# Shaping a nanobody against a PurP N-terminal domain protein

The target is an IMP biosynthesis enzyme PurP N-terminal domain-containing protein from Nitrososphaerota, possibly just one domain of it: MIKRSEMQKIASEYTDPKIGVLGSHSALEIMDGAKDEDFETVVYCQKGREVPYQRFNRIADEIKIVKKFKDMASPANQKLMRENNTIIVPHRSLTAYLGYDILENKLKVPIFGNRKLFQAEGKEKIREISIIC

The starting binder is a 123-residue nanobody: QVQLQESGGGLVQAGGSLRLSCTTSGLTSSITAISWFRQAPGEEREFVGAISWKGRFTDYADSVKGRFTISRDNAKNTFYLQMNSLKTEDTAVYYCAAVSGLYFRDDDGLDYWGQGTQVTVSS

Modelled complex:
């Protein structure tokens, strides 16, 4: 079980945290909300699905290609996401592709649910979820 | 506009060492890592190792762990592959590639490649 305090420590060490989103139905809306809060954004999308994010590059600051979303949970990819100061927004796609076991026990990337990062703005587009250890 | 150029290849005896360089230019903010691959005649390209763009993370194929080291020269946008304890099985064309995504061990997901440099290890 990944401890919440471990994820909070990782996030506190970030410089200029970026909001990471899986490239799915709601990704542009989530990133638009993050831009309203002056965050940089990164979208993880499957190869061949990147055109919408290229068109809206003012909302999607970075586009990272993945073969399969499940590959994001590999130890190597987690290190890359942490090196890029990434905080992942937990959308239904994240749970659907990775599953609860990975999210609870293996994914050592901070997940948005820390009210201190977003609470002052009260934005409904960015869902508030407990950090999954 | 994105360019990578390998150099430093050559002939070396087994047990010897060689250092390859990958000089980069025109890389965008989307680049995550630099990967090294190699290809022997008649074989598919295989992953050798990678270093994250900021240099804090490295990963290696099992066949080269402990013998090869990847590093970065922060001032020159140059990446190095230090190859020690070389074996004849290490003979291949070595490529560096820029990774714009999260999966750096698979060559079919990478868009930016150097032209390659030959390494030949004689017995």
């Amino acid at each position: 079980m990944i401890k919440r305090s471990e994820m909070q420590k990782i996030a506190s060490e970030y410089t200029d945290p970026k909001i990471g989103v899986l490239g799915s139905h709601s990704a542009l809306e989530i990133m638009d909300g993050a831009k309203d809060e002056d965050f940089e954004t990164v979208v993880y999308c499957q190869k061949g699905r990147e055109v919408p994010y290229q068109r809206f590059n003012r909302i999607a600051d970075e586009i990272k290609i993945v073969k399969k979303f499940k590959d994001m949970a590999s130890p190597a990819n987690q290190k890359l996401m942490r090196e890029n100061n990434t905080i992942i927004v937990p959308h239904r796609s994240l749970t659907a592709y990775l599953g609860y076991d990975i999210l609870e026990n293996k994914l050592k990337v901070p997940i948005f649910g820390n009210r201190k990062l977003f609470q002052a703005e009260g934005k409904e587009k960015i869902r508030e979820i407990s950090i999954i250890c | 506009q994105v360019q990578l150029q390998e150099s430093g290849g050559g002939l070396v005896q087994a047990g010897g060492s060689l250092r390859l360089s990958c000089t980069t230019s025109g890389l965008t903010s989307s680049i995550t890592a630099i990967s090294w691959f190699r290809q022997a005649p008649g074989e598919e390209r295989e992953f050798v190792g990678a270093i994250s763009w900021k240099g804090r993370f490295t990963d290696y194929a099992d066949s080269v762990k402990g013998r090869f080291t990847i590093s970065r020269d922060n001032a020159k946008n140059t990446f190095y592959l230090q190859m020690n304890s070389l074996k004849t099985e290490d003979t291949a064309v070595y490529y560096c590639a820029a990774v714009s995504g999260l999966y750096f061990r698979d060559d079919d997901g990478l868009d930016y490649w150097g032209q390659g440099t030959q390494v030949t290890v004689s017995s």

The target site combines a strand carrying Lys64, Ile65 and Val66, the adjoining Lys67, a helical stretch including Ala76, Leu80 and Glu83, and Tyr44 on another strand. All three binding loops of the nanobody, CDR1 to CDR3, touch it. Numbering is sequential along each chain, without an antibody scheme.

Every structure and binding outcome here is computed, and none is measured. Each step alters the parent, meaning the best design so far.

## The strand and its neighbors

Problem 1. Does changing the binder's leucine 102 to serine improve predicted binding?

Solution. No, it makes predicted binding worse. In the parent, Leu102 of CDR3 rests against target Tyr44, Val66, Asn77 and Leu80, and its backbone hydrogen-bonds to that of Ile65. The variant cannot be placed reliably, but serine is probably too small and polar for this largely hydrophobic patch.

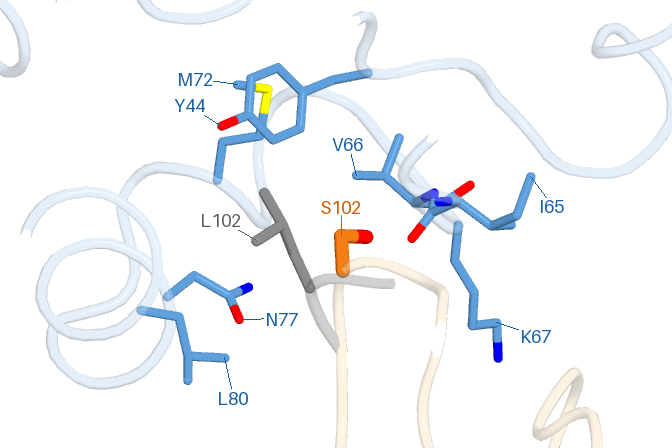
Leucine 102 to serine, overlaid on the parent's pose, with the old side chain gray, the new one orange and target residues such as Tyr44, Val66 and Leu80 blue. Here and below, any dashes link polar atoms that lie close in one sampled model; only those that persist from model to model count as bonds in the text.

Problem 2. Does threonine 32 to aspartate tend to improve or spoil modelled binding?

Solution. It tends to improve it, and this variant becomes the parent. Thr32 of CDR1 hydrogen-bonds to target Lys64 and touches Leu80. Aspartate lies against Lys64 and forms a salt bridge, so charge pairing plausibly explains the gain. Elsewhere, binder Lys54 adds a backbone hydrogen bond to target Glu83, while binder Phe57 leaves target Ala76.

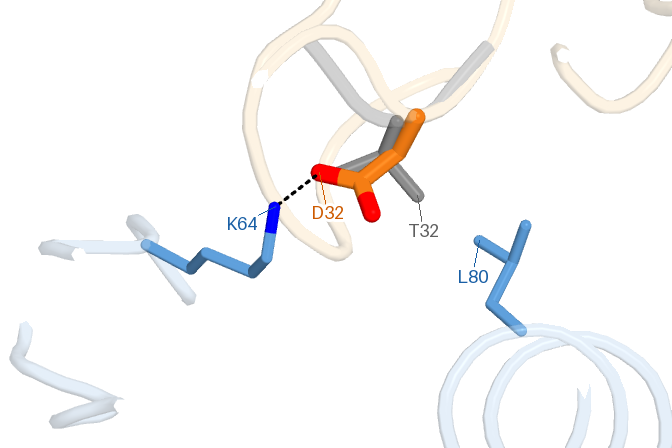
Threonine 32 to aspartate, with target Lys64 and Leu80.

## The helical face

Problem 3. Is predicted binding gained or reduced with serine 52 to proline and phenylalanine 57 to leucine?

Solution. Greatly reduced. In the parent's CDR2, Ser52 hydrogen-bonds to target Glu83 and Phe57 covers Lys79 and Leu80. Proline has no hydroxyl and constrains the backbone, while leucine offers less surface than the ring. No dependable pose emerges, and either change could be responsible.

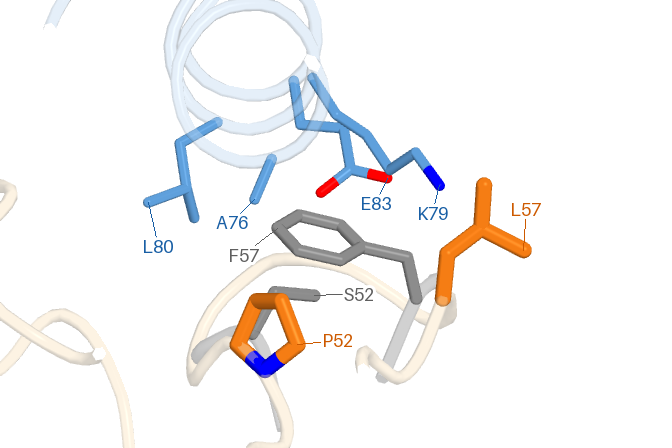
Serine 52 to proline and phenylalanine 57 to leucine, near target Lys79, Leu80 and Glu83.

Problem 4. Does leucine 102 to tyrosine, with phenylalanine 104 to histidine, improve predicted binding?

Solution. No, it makes it worse. Leu102 in this parent also reaches target Met72 and Met81, and Phe104 lies on Ala76 and Leu80. Both replacements bring polar groups to greasy surfaces, which may be costly, although the variant's placement is uncertain.

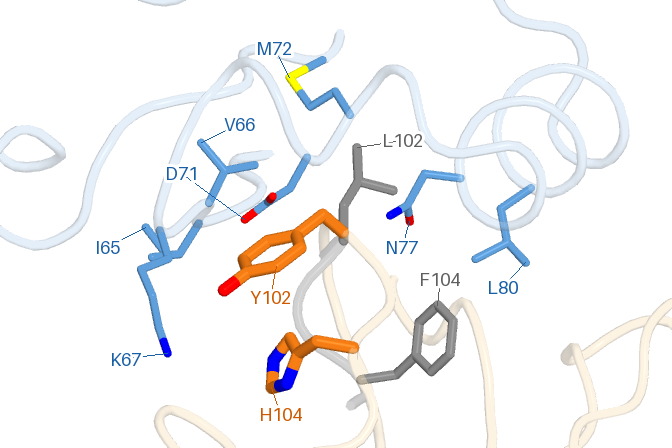
Leucine 102 to tyrosine and phenylalanine 104 to histidine, near target Val66, Met72 and Leu80.

Problem 5. Do serine 52 to asparagine and lysine 54 to aspartate tend to improve or spoil binding?

Solution. They are predicted to spoil it badly. Both parent residues hold target Glu83, with Lys54 making hydrogen bonds through its side chain and its backbone. The variant has no trustworthy pose. Aspartate may repel the glutamate, and asparagine may not reproduce serine's bonding geometry.

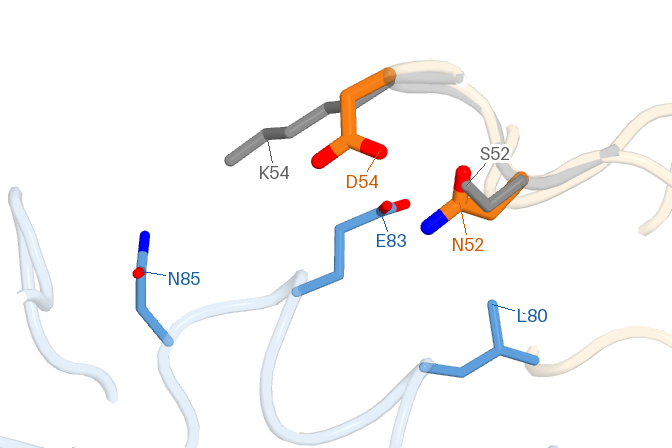
Serine 52 to asparagine and lysine 54 to aspartate, overlaid on the parent's pose by target Glu83 and Asn85.

Problem 6. Is modelled binding gained or reduced with phenylalanine 57 to aspartate and leucine 102 to threonine?

Solution. Sharply reduced. The two parent side chains reach target Leu80 from different loops. Making both smaller and more polar probably strips away hydrophobic contact, though the new arrangement is unresolved.

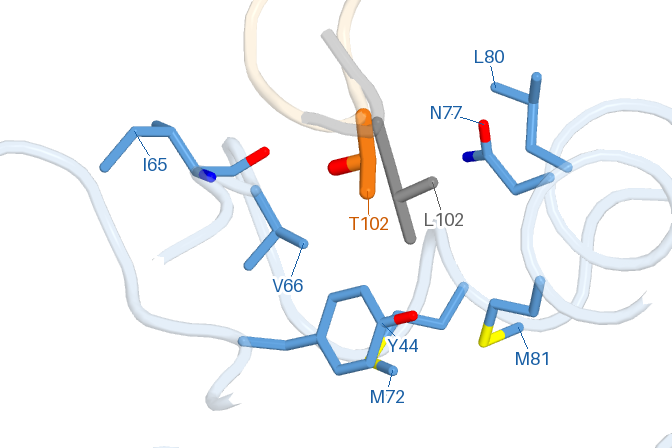
Leucine 102 to threonine, overlaid on the parent's pose among target Tyr44, Val66 and Leu80.

Problem 7. Does serine 52 to alanine, with aspartate 106 to asparagine, improve predicted binding?

Solution. No, it makes it far worse. Alanine lacks the hydroxyl that bonds to target Glu83, and asparagine lacks the charge that pairs CDR3's Asp106 with target Lys67. No reliable pose results, but such a large loss from modest changes suggests that at least one of these polar links matters.

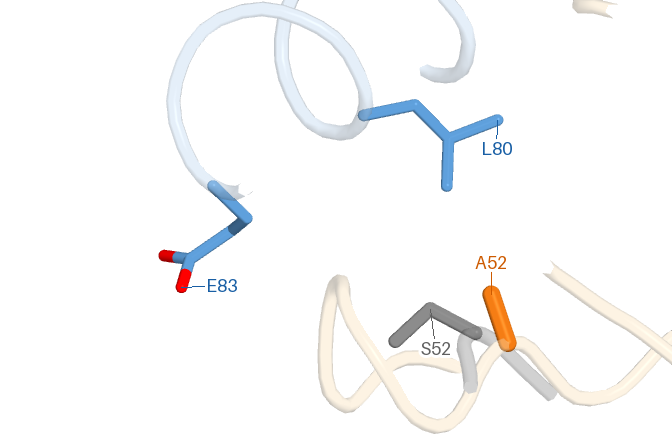
Serine 52 to alanine, with target Leu80 and Glu83.

## CDR3 and the neighboring loops

Problem 8. Does tyrosine 103 to leucine tend to improve or spoil predicted binding?

Solution. It seems to do neither, so the parent stays. Tyr103 only grazes target Ile65, Val66 and Lys67. Leucine settles against Val66 and Lys67, but the closer contact brings no evident advantage.

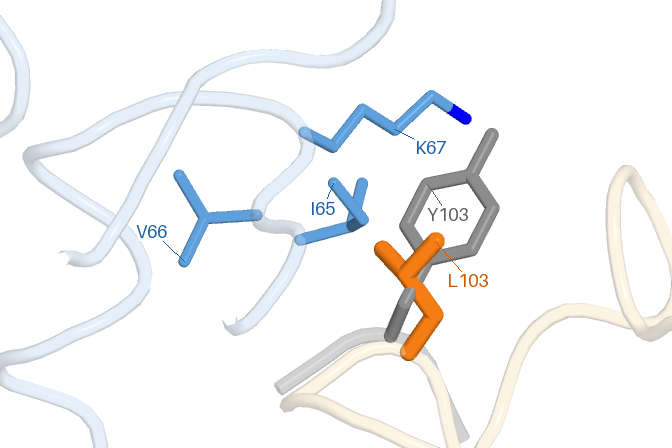
Tyrosine 103 to leucine, beside target Ile65, Val66 and Lys67.

Problem 9. Is predicted binding gained or reduced with serine 100 to glutamine and tyrosine 103 to glutamate?

Solution. Reduced. Both parent residues merely skim the target between Ile63 and Lys67, and the variant cannot be positioned with confidence. The contacts do not explain the loss, since glutamate might seem suited to the nearby lysines.

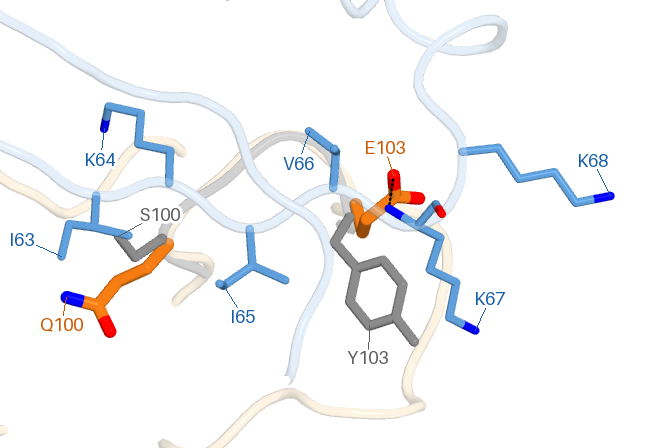
Serine 100 to glutamine and tyrosine 103 to glutamate, along target Ile63 to Lys68.

Problem 10. Does serine 52 to tryptophan, with glycine 101 to isoleucine, improve modelled binding?

Solution. No, it makes it much worse. Ser52 bonds to target Glu83, while Gly101 brushes Lys64, Ile65 and Leu80. The changes remove that hydroxyl and add bulk at both positions. Crowding is plausible, but there is no firm pose to confirm it.

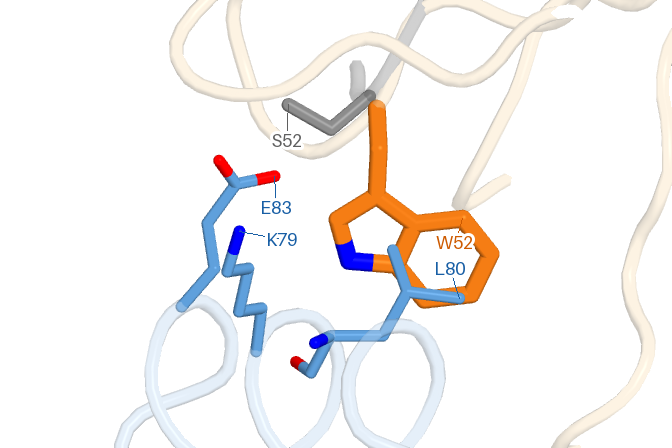
Serine 52 to tryptophan, overlaid on the parent's pose near target Lys79, Leu80 and Glu83.

Problem 11. Does phenylalanine 104 to methionine tend to improve or spoil predicted binding?

Solution. Apparently neither, and the change is not kept. Methionine retains the contact with target Leu80 but loses Ala76. A flexible hydrophobic side chain seems able to stand in for the ring.

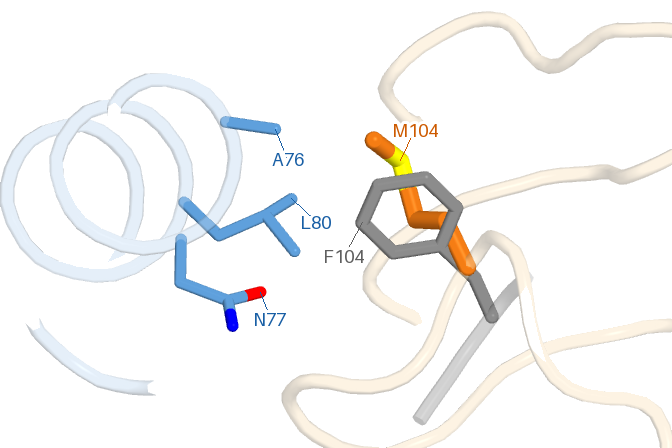
Phenylalanine 104 to methionine, with target Ala76, Asn77 and Leu80.

Problem 12. Is computed binding gained or reduced with arginine 56 to lysine and leucine 102 to arginine?

Solution. Heavily reduced. Arg56 of CDR2 leans on target Glu83, and lysine preserves its charge. Arginine at 102 would bring a charge into the hydrophobic patch, making it the likelier cause, but the changes are not separated and the pose is uncertain.

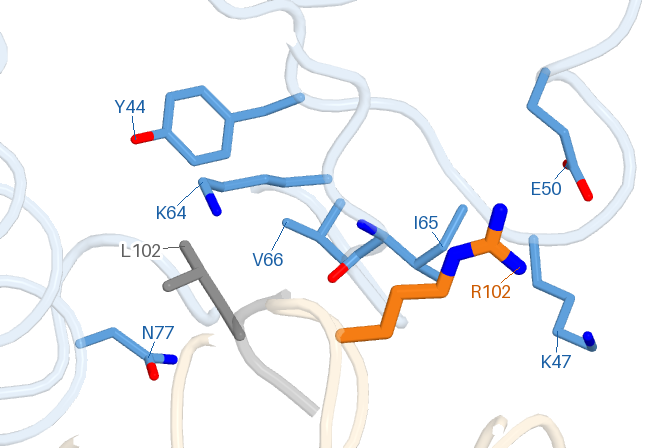
Leucine 102 to arginine, overlaid on the parent's pose near target Tyr44, Glu50 and Val66.

Problem 13. Does leucine 102 to phenylalanine, with phenylalanine 104 to tyrosine, improve predicted binding?

Solution. Yes, greatly, and both changes enter the parent. Phe102 meets target Tyr44, Val66, Met72, Asn77 and Met81, giving up Leu80 and the backbone bond to Ile65. Tyr104 still covers target Ala76 and Leu80.

Unchanged binder residues shift too. Tyr103 gains hydrogen bonds to target Asp71 and the Lys67 backbone, Ser30 reaches target Glu62, and Asp32 loses its packing against target Lys64. A larger nonpolar side chain may fill the patch better and reseat the loop, but the credit belongs to the pair.

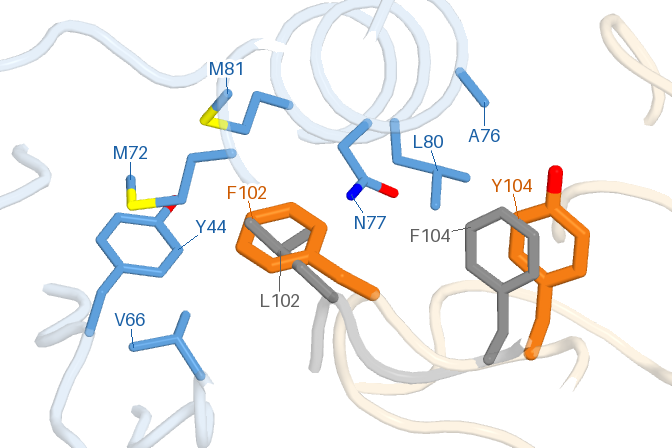
Leucine 102 to phenylalanine and phenylalanine 104 to tyrosine, among target Tyr44, Val66, Met72, Ala76 and Leu80.

Problem 14. Does tyrosine 103 to glycine tend to improve or spoil binding?

Solution. It is predicted to spoil it severely. Tyr103 now lies against target Val66, Lys67 and Asp71 and makes two hydrogen bonds, whereas glycine offers only a backbone bond to Asn77. Binder Ser30 also loses target Glu62, and the binder's Lys54 backbone releases Glu83. Lost contact and a floppier loop probably both contribute. The tolerance of leucine in step 8 comes from a different parent, where this side chain is hardly engaged.

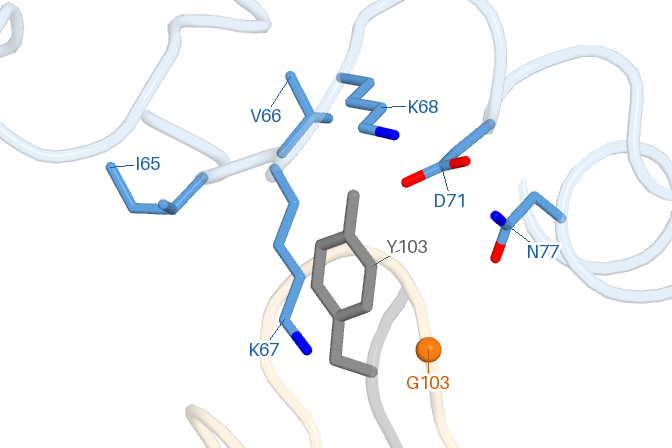
Tyrosine 103 to glycine, near target Val66, Lys67, Asp71 and Asn77.

Problem 15. Is predicted binding gained or reduced with lysine 54 to serine and phenylalanine 57 to tyrosine?

Solution. Strongly reduced. Lys54 grips target Glu83, and Phe57 rests on Lys79. Serine lacks lysine's reach and positive charge, while tyrosine adds a hydroxyl that needs accommodating. Either could hurt, and no convincing pose distinguishes them.

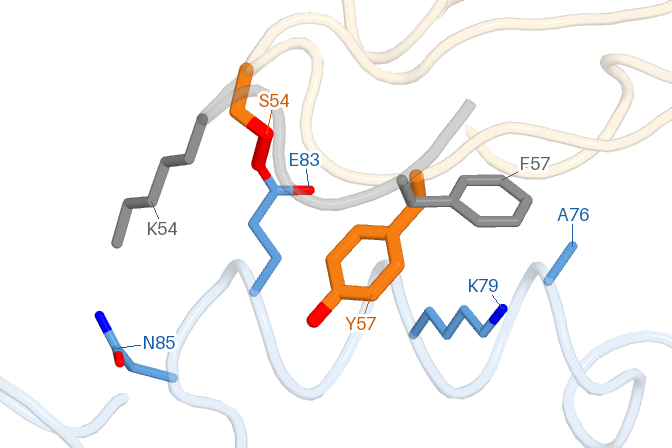
Lysine 54 to serine and phenylalanine 57 to tyrosine, near target Lys79 and Glu83.

Problem 16. Does aspartate 32 to alanine, with aspartate 108 to phenylalanine, improve predicted binding?

Solution. Yes, and both changes are kept. Two salt bridges disappear, from Asp32 to target Lys64 and from CDR3's Asp108 to target Lys67. Ala32 makes little contact, but Phe108 spreads over target Lys47, Ile65, Val66 and Lys67. Lysine's long hydrocarbon stem can support a ring, so this packing may outweigh the lost charge pairs. Alanine itself is not shown to help.

CDR3 also rearranges. The Ser100 backbone bonds to target Lys64, and Phe102 reaches target Asp71. Tyr103 moves onto target Ala76 and Leu80, while Tyr104 takes over its bonds to Asp71 and the Lys67 backbone.

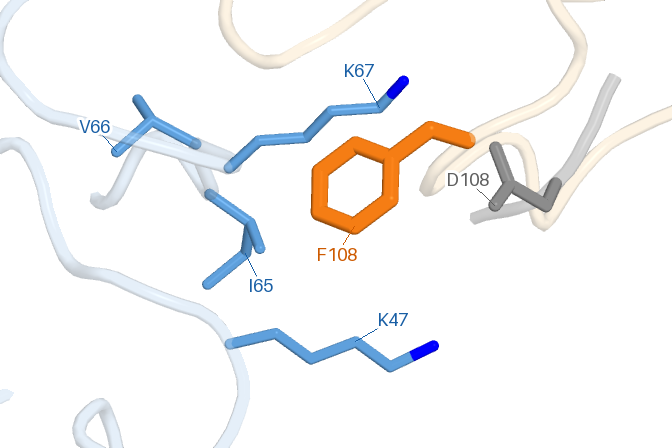
Aspartate 108 to phenylalanine, with the old binder overlaid on the new pose by target Lys47, Ile65, Val66 and Lys67.

## The whole interface

The best design comes from step 16 and differs from the start by Ala32, Phe102, Tyr104 and Phe108: QVQLQESGGGLVQAGGSLRLSCTTSGLTSSIAAISWFRQAPGEEREFVGAISWKGRFTDYADSVKGRFTISRDNAKNTFYLQMNSLKTEDTAVYYCAAVSGFYYRDDFGLDYWGQGTQVTVSS

It is predicted to bind far better than the starting nanobody, with a confidently modelled interface.

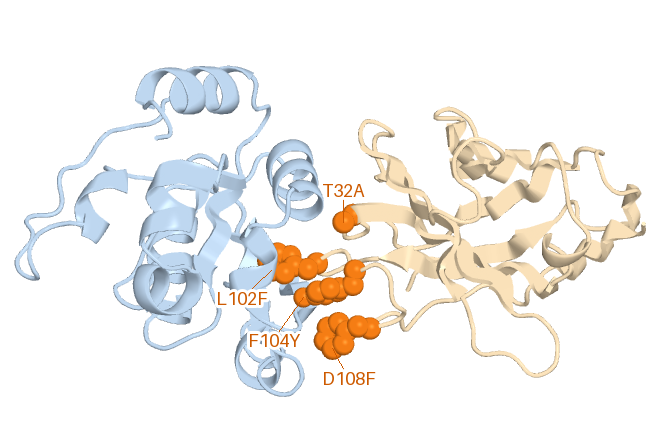
The final complex, with the target pale blue, the binder pale orange and side chains that differ from the start as orange spheres.

The predictions favor a large nonpolar side chain at binder position 102, facing target Tyr44, Val66 and Met72. Every variant with a polar or charged group there fares worse, including tyrosine, though only serine is tried alone. Around it, they favor tyrosines at 103 and 104, which both pack and hydrogen-bond, and phenylalanine at 108 against the strand and nearby lysines. Glycine at 103 is best avoided.

They also favor keeping Ser52 and Lys54 on target Glu83, Phe57 on the helix and Asp106 opposite target Lys67, although this evidence comes entirely from paired changes. Aspartate at 32 helps on its own, yet the best design does without it. Overall, the predictions favor an aromatic CDR3 over the hydrophobic patch, with CDR2's hold on Glu83 left intact.